The binder covered a surface where the target's strands met several loops and its C-terminal tail, a patch of aromatic and aliphatic side chains mixed with charged ones. The target was the molybdopterin synthase sulfur carrier subunit from the PVC group of bacteria. Every structure and binding outcome described here was computed rather than measured.

Target sequence: MAEKNIQVRYFAMMGEKRGCQTENLKTAVHTPEELFNELRERHGFKFTTHVVKVAINDRFEDWHTPLKEGDTVAFLPPFSGG

Starting minibinder, 78 residues: PSPFEEVAEVLARVVKRDARRQGLRFSDAQLLKAARVVLREFEELGLVNPEKMARHLDPGSDAFAIMSRFAIKWLQRQ

Predicted structure:
Amino acid sequence: MAEKNIQVRYFAMMGEKRGCQTENLKTAVHTPEELFNELRERHGFKFTTHVVKVAINDRFEDWHTPLKEGDTVAFLPPFSGG
Amino acid sequence: PSPFEEVAEVLARVVKRDARRQGLRFSDAQLLKAARVVLREFEELGLVNPEKMARHLDPGSDAFAIMSRFAIKWLQRQ
């Protein structure tokens, strides 16, 4: 259960907060899916993993890709301007 | 130009600005290539719609900001 330092980026349209949110976490989760579920519970995200894309270090990745120390994880919903 | 190309050209200018702020320099050809690659990837994943973006271009939007970040990383891996 080794904890790792992860930086998370997510957008206000995923919850009640406005603008892009950046959060530094120490967490024991292994995958983006686990991380997303933890954050969804905490922040009340309205989207599910079906419509959200995950990026690790600015590259799209699978929801089950193992997280590493120092990774930057972004959760990307569809953008309304797009 | 097509809506896609119009958006890609704007994105390339945003990437150029953002790269310069990081002390990075790329040719205009490199910038446009990266912009096209990233824009197509975001379109194919359903994250953006270039036709809609071309009708109401907002280079300061979150979509352009995140695509610019992806484009710079793509360029650095080349």

The binder's second helix laid Glu41, Phe42 and Leu45 against target Phe60. In the following loop, binder Leu47 made a backbone hydrogen bond with target Phe79, while binder Asn49, Lys52 and Met53 met the target's terminal Gly82. The fourth helix ran from target Phe11 and Phe79 to Arg9, Asp58 and Arg59. Every swap was in the binder, and each variant was compared with the baseline, the best design up to that point.

The first variant put glutamine in place of Phe42 and aspartate in place of Asn49. Predicted binding was greatly reduced, and the binder could no longer be placed reliably. Phe42 had rested on target Phe60, and Asn49 on target Gly82. Losing an aromatic contact or bringing an acid near the target's C-terminus could each have been costly.

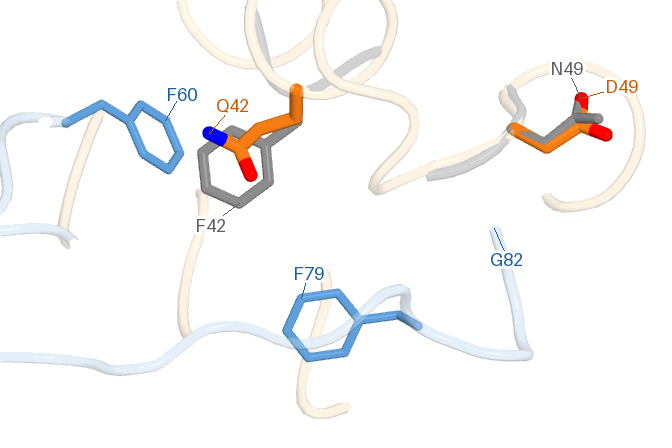
Glutamine in place of Phe42 and aspartate in place of Asn49, overlaid on the earlier pose, with old side chains gray, new ones orange, and target Phe60, Phe79 and Gly82 blue. The close-ups each come from a single predicted structure, whose polar contacts are dashed; the discussion ignores those that don't recur across predictions.

Isoleucine in place of Leu47, with histidine in place of Phe70, was predicted to be harmless but brought no gain, so the baseline stood. Ile47 kept the leucine's contacts and added packing against target Phe79. His70 gave up target Ala55, Arg59 and Leu76 but hydrogen-bonded to the backbone of target Asp58, which also formed a salt bridge with binder Arg69. The new polar contacts may have offset the lost packing.

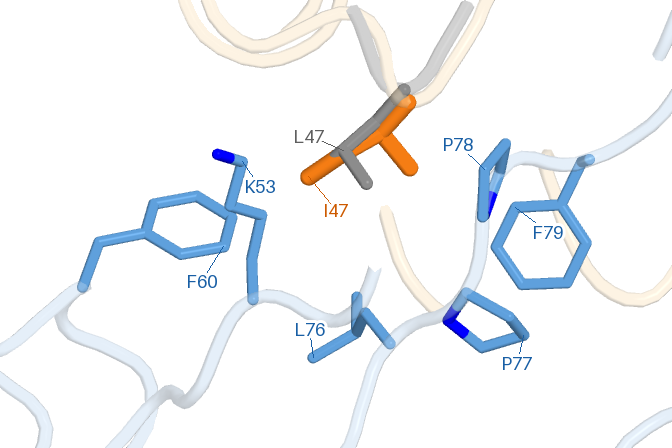
Isoleucine in place of Leu47, among target Lys53, Phe60, Leu76 and Phe79.

The next variant combined lysine in place of Leu45, phenylalanine in place of Leu47, alanine in place of Arg69 and glutamate in place of Arg77. The modelled interface deteriorated sharply. Glu77 formed a salt bridge with target Arg59, but position 47 lost its backbone bond to target Phe79, and binder Asp62 and Ala63 lost that ring too. Ala69 scarcely reached the target. Loosening the hold on Phe79 plausibly outweighed the new charge pair.

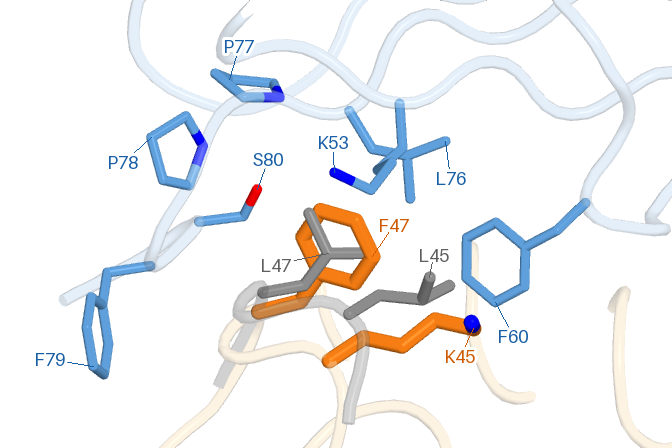
Phenylalanine in place of Leu47 and lysine in place of Leu45, near target Lys53, Phe60, Pro77 and Phe79.

With leucine in place of Phe42 and lysine in place of Arg69, predicted binding was much reduced. No dependable complex emerged. Lysine preserved the charge beside target Arg9 and Asp58, so suspicion fell more naturally on removing the ring that had met target Phe60, although the effects were not separated.

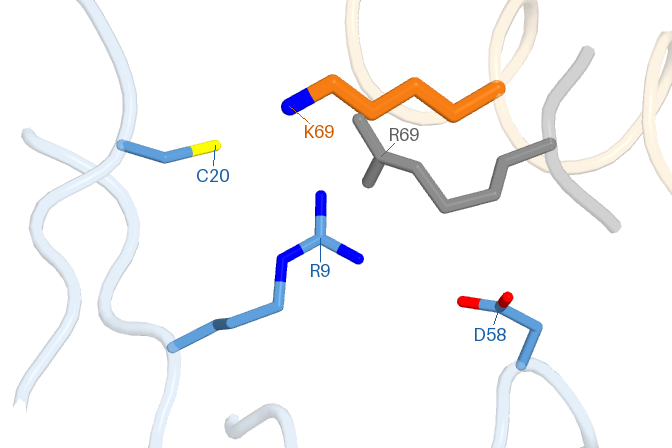
Lysine in place of Arg69, with target Arg9 and Asp58.

Glutamate in place of Ile66 and valine in place of Phe70 left predicted binding essentially unchanged, and neither was kept. Glu66 still lay against target Phe11, Leu76 and Phe79 and added a salt bridge to target Arg9, while binder Arg69 paired with target Asp58. Val70 made no consistent contact. The broad footprint of Phe70 thus appeared dispensable, at least alongside these charge pairs.

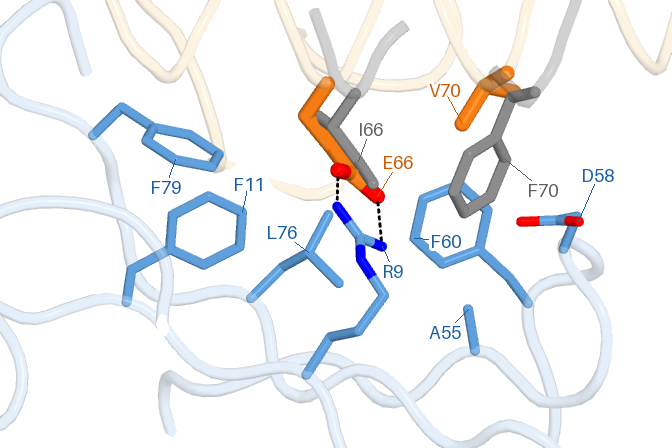
Glutamate in place of Ile66 and valine in place of Phe70, with target Arg9, Phe11, Asp58, Phe60 and Phe79.

Methionine in place of Phe42, leucine in place of Gly46, valine in place of Leu47 and glutamine in place of Asn49 were together predicted to be very harmful. The binder's position became uncertain. This stretch had held target Phe60, Phe79 and Gly82, and replacing a flexible glycine along with its neighbours may have reshaped the loop.

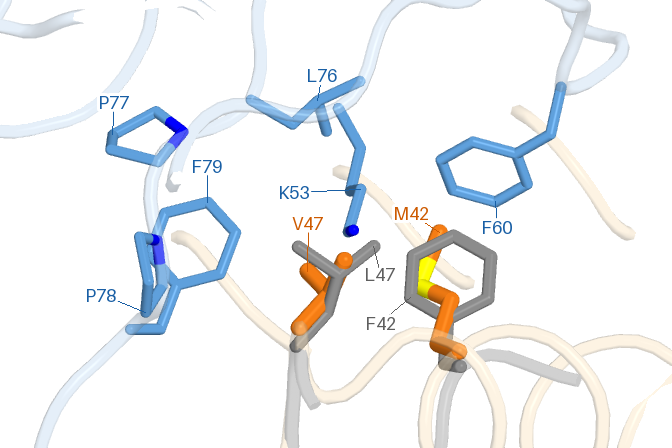
Valine in place of Leu47 and methionine in place of Phe42, with target Lys53, Phe60, Leu76 and Phe79.

Lysine in place of Leu45 and glutamate in place of Arg69 were together predicted to be helpful, and this variant became the baseline. Lys45 lay against target Lys53 and Phe60 as leucine had, presumably using the hydrocarbon part of its side chain. Glu69 turned a like-charge encounter with target Arg9 into a salt bridge, though it sat near the similarly charged target Asp58. The bridge may have contributed, but neither swap was tested alone.

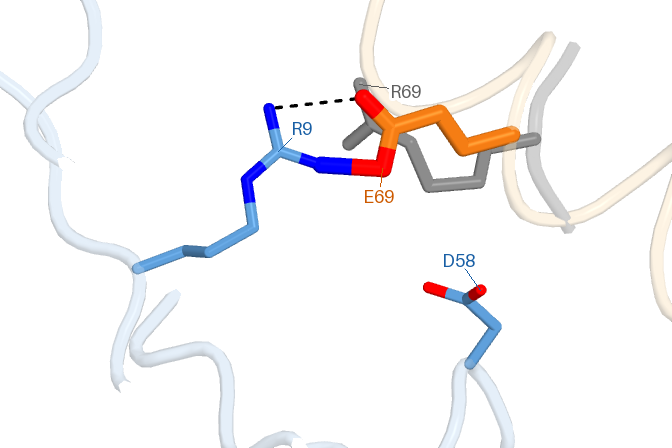
Glutamate in place of Arg69, beside target Arg9 and Asp58.

Next came lysine in place of Glu69 and leucine in place of Arg77. The modelled interface improved, and both were carried forward. Lys69 surrendered the salt bridge and put a positive charge back beside target Arg9. Leu77 kept contact with target Arg59 without the former repulsion, and binder Phe70 and Lys73 also settled against that arginine. A better fit around Arg59 may have more than repaid the lost bridge.

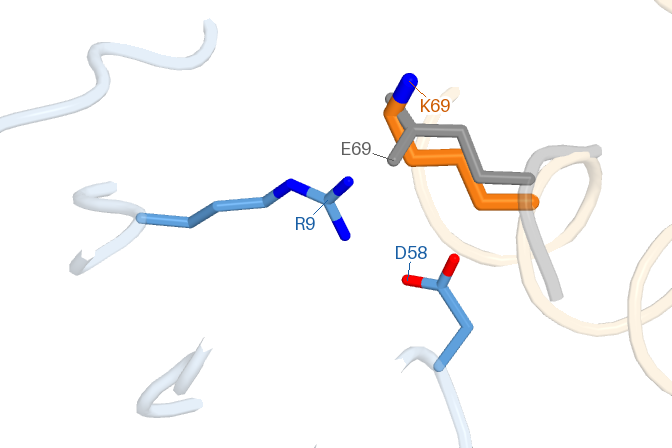
Lysine in place of Glu69, beside target Arg9 and Asp58.

Glutamate in place of Asp62, paired with methionine in place of Ala63, reduced predicted binding. Both original residues had touched target Phe79, and neither replacement did. Binder Ile66 lost that ring too, while binder Lys52 picked it up and the backbone bond to it moved from binder Leu47 to Gly46. The longer side chains seemed to have shifted the target's tail.

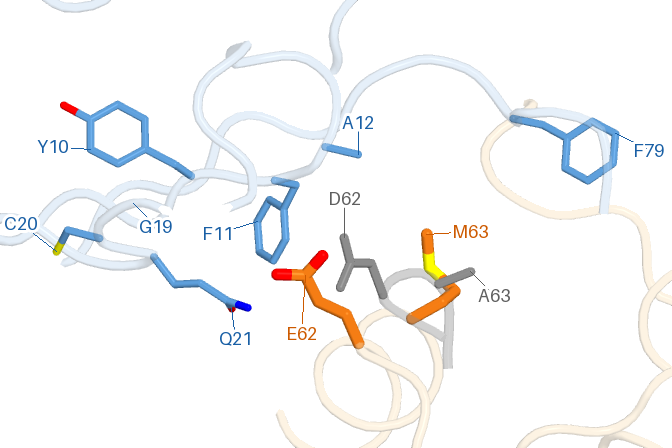
Glutamate in place of Asp62 and methionine in place of Ala63, with target Phe11, Ala12, Gly19 and Phe79.

Another variant carried asparagine in place of Met53, isoleucine in place of Asp62, serine in place of Ala63 and tryptophan in place of Lys69. Predicted binding was severely reduced, with no trustworthy arrangement of the chains. Asp62 and Ala63 had both bordered target Phe79, so disturbing that site was one possible cause among several.

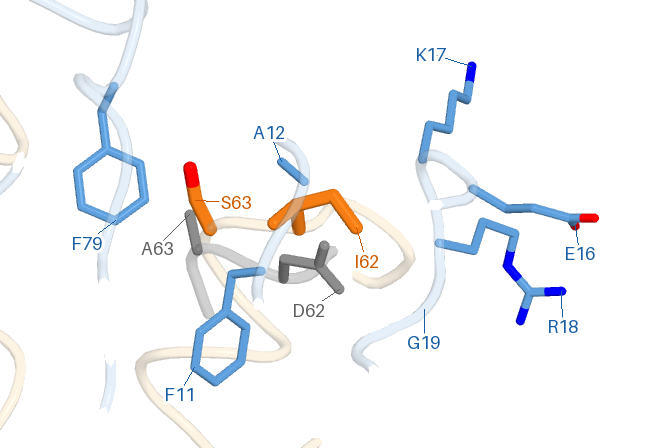
Isoleucine in place of Asp62 and serine in place of Ala63, with target Phe11, Ala12, Gly19 and Phe79.

The fourth helix then received glutamate in place of Ala65, alanine in place of Ile66, arginine in place of Lys69 and isoleucine in place of Phe70. Predicted binding was improved, and all four entered the baseline. Glu65 reached target Phe11, where alanine had made no steady contact, and Arg69 stayed beside target Arg9. The smaller Ala66 retained target Phe11 and Phe79, and Ile70 retained target Asp58 and Phe60. Elsewhere, binder Phe42 and Leu47 gained packing with target Phe79, and binder Val48 with target Gly82. Trimming the helix may have let the tail nestle closer.

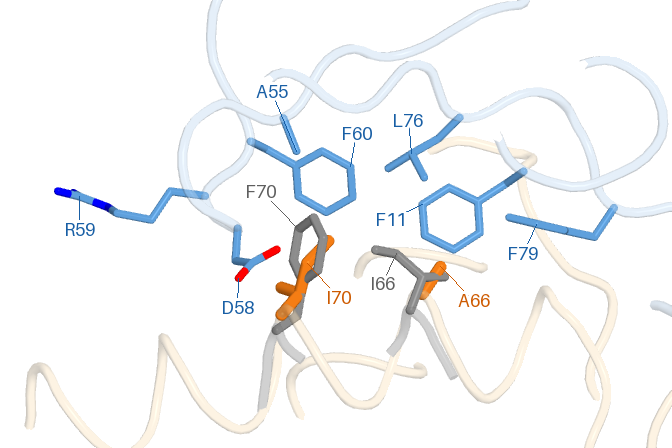
Isoleucine in place of Phe70 and alanine in place of Ile66, with target Phe11, Asp58, Phe60 and Phe79.

With isoleucine in place of Gly46, glutamine in place of Val48, histidine in place of Met53 and tyrosine in place of Lys73, the modelled interface deteriorated badly. The docking was too uncertain to interpret. Val48 and Met53 had touched target Gly82, and Lys73 had lain along target Asp58 and Arg59, so the damage could have arisen in either region.

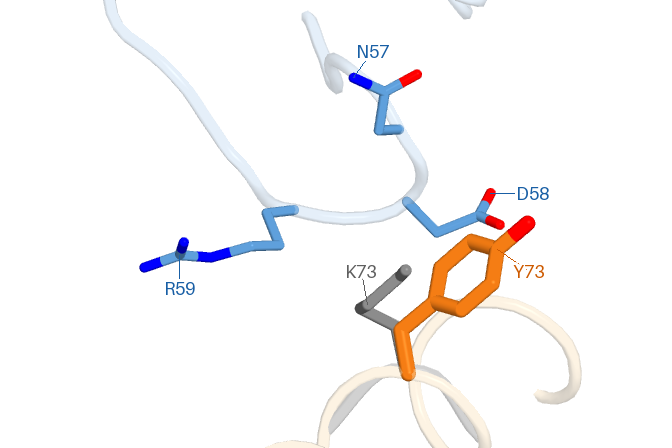
Tyrosine in place of Lys73, overlaid on the earlier pose beside target Asn57, Asp58 and Arg59.

Phenylalanine in place of Glu41 and leucine in place of Phe42 were predicted to be strongly harmful, leaving no well-defined complex. Both original residues had met target Phe60, and Phe42 also met target Phe79. A ring one position earlier apparently could not stand in for the one removed.

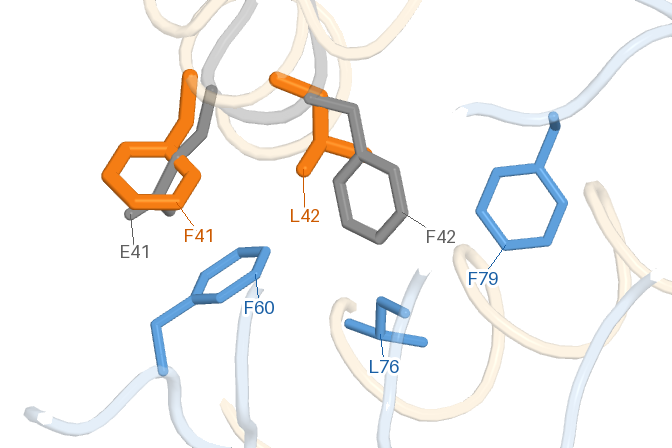
Leucine in place of Phe42 and phenylalanine in place of Glu41, overlaid on the earlier pose with target Phe60, Leu76 and Phe79.

Methionine in place of Glu41 came with serine in place of Lys52. Predicted binding was sharply reduced, and the binder had no secure placement. Lys52 had hydrogen-bonded to the backbone of target Ser80 and touched target Gly81. Serine was probably too short to do the same, though the change beside target Phe60 might also have mattered.

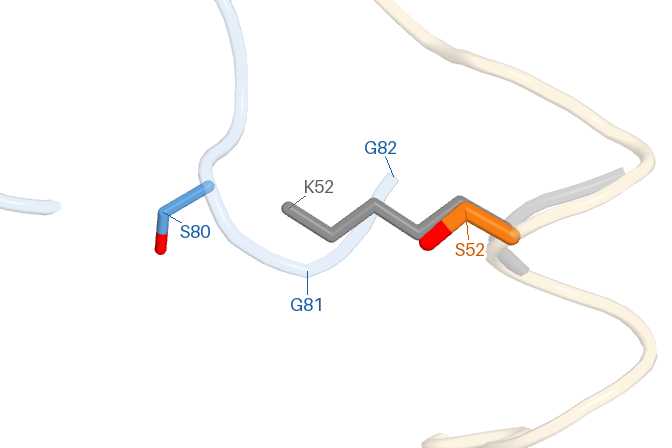
Serine in place of Lys52, overlaid on the earlier pose with target Ser80, Gly81 and Gly82.

Arginine in place of Lys45, glutamine in place of Asn49, leucine in place of Met53 and serine in place of Ala66 greatly reduced predicted binding. Although each swap was chemically modest, no reliable complex remained. Asn49 had made a backbone bond with target Gly82, which Met53 also touched, while Lys45 and Ala66 had met the target's aromatic rings. These contacts did not single out a cause.

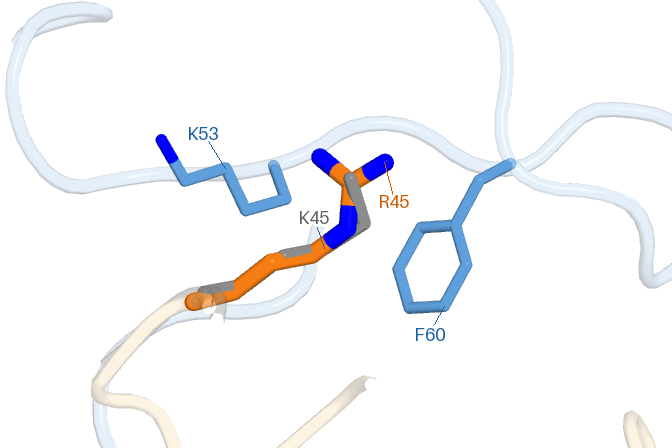
Arginine in place of Lys45, overlaid on the earlier pose with target Lys53 and Phe60.

Given tyrosine in place of Lys52 and leucine in place of Ile70, the modelled interface deteriorated severely, and the binder's orientation was unresolved. Ile70 had touched target Asp58 and Phe60, but its position had accepted quite different side chains earlier. Losing the lysine that bonded to target Ser80 therefore seemed the likelier explanation.

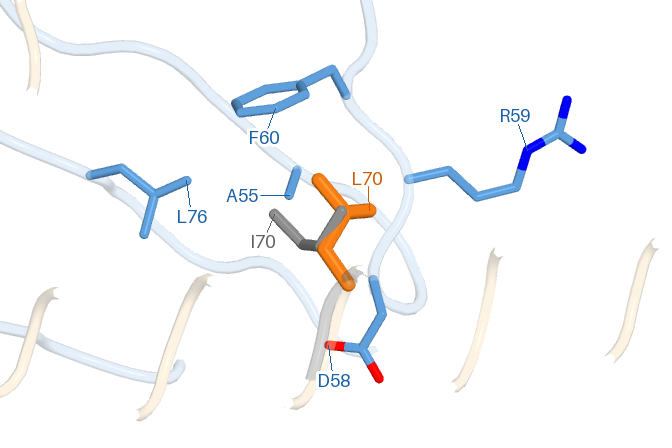
Leucine in place of Ile70, overlaid on the earlier pose with target Ala55, Asp58, Phe60 and Leu76.

A variant with tyrosine in place of Phe42, glutamine in place of Lys45, proline in place of Val48 and glycine in place of Glu65 was predicted to be very harmful. It gave no convincing bound structure. The old residues had met target Phe11, Lys53, Phe60, Phe79 and Gly82. A buried hydroxyl, a loop constrained by proline or a helix weakened by glycine could each have contributed.

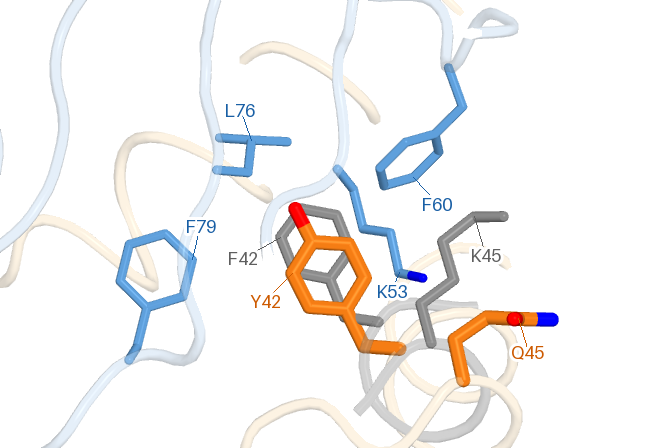
Glutamine in place of Lys45 and tyrosine in place of Phe42, overlaid on the earlier pose with target Lys53, Phe60 and Phe79.

The best design overall carried lysine in place of Leu45, glutamate in place of Ala65, alanine in place of Ile66, isoleucine in place of Phe70 and leucine in place of Arg77, with position 69 back at arginine. Its predicted binding was greatly improved over the start, and its interface was modelled with confidence.

Final sequence: PSPFEEVAEVLARVVKRDARRQGLRFSDAQLLKAARVVLREFEEKGLVNPEKMARHLDPGSDAFEAMSRIAIKWLQLQ

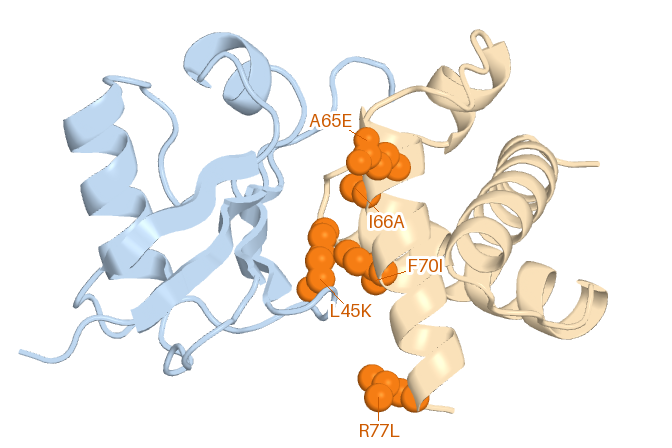
The whole final complex, with the target pale blue, the binder pale orange and side chains that differ from the start as orange spheres.

The predictions favored a binder that held target Phe60 and Phe79 together with the tail beyond them. On the binder, that meant phenylalanine at 42, leucine or isoleucine at 47 with its backbone bonded to target Phe79, and a side chain with a hydrocarbon stretch, such as lysine or leucine, at 45. Binder Glu41 also met target Phe60, while binder Asn49, Lys52 and Met53 held the tail. Every variant that altered binder position 41, 42, 49, 52 or 53 had much lower predicted binding, although always in company with other swaps.

Along the binder's fourth helix, the predictions favored short residues facing target Phe11 and Phe79, namely Asp62, Ala63 and Ala66, with Glu65 alongside, and an uncharged leucine at 77 against target Arg59. Binder position 70 did not need an aromatic ring, and position 69 appeared with either charge in improved variants. The changes to avoid were added bulk at 62 and 63, extensive rewriting of the loop from 46 to 49, and any new salt bridge that came with a looser hold on target Phe79.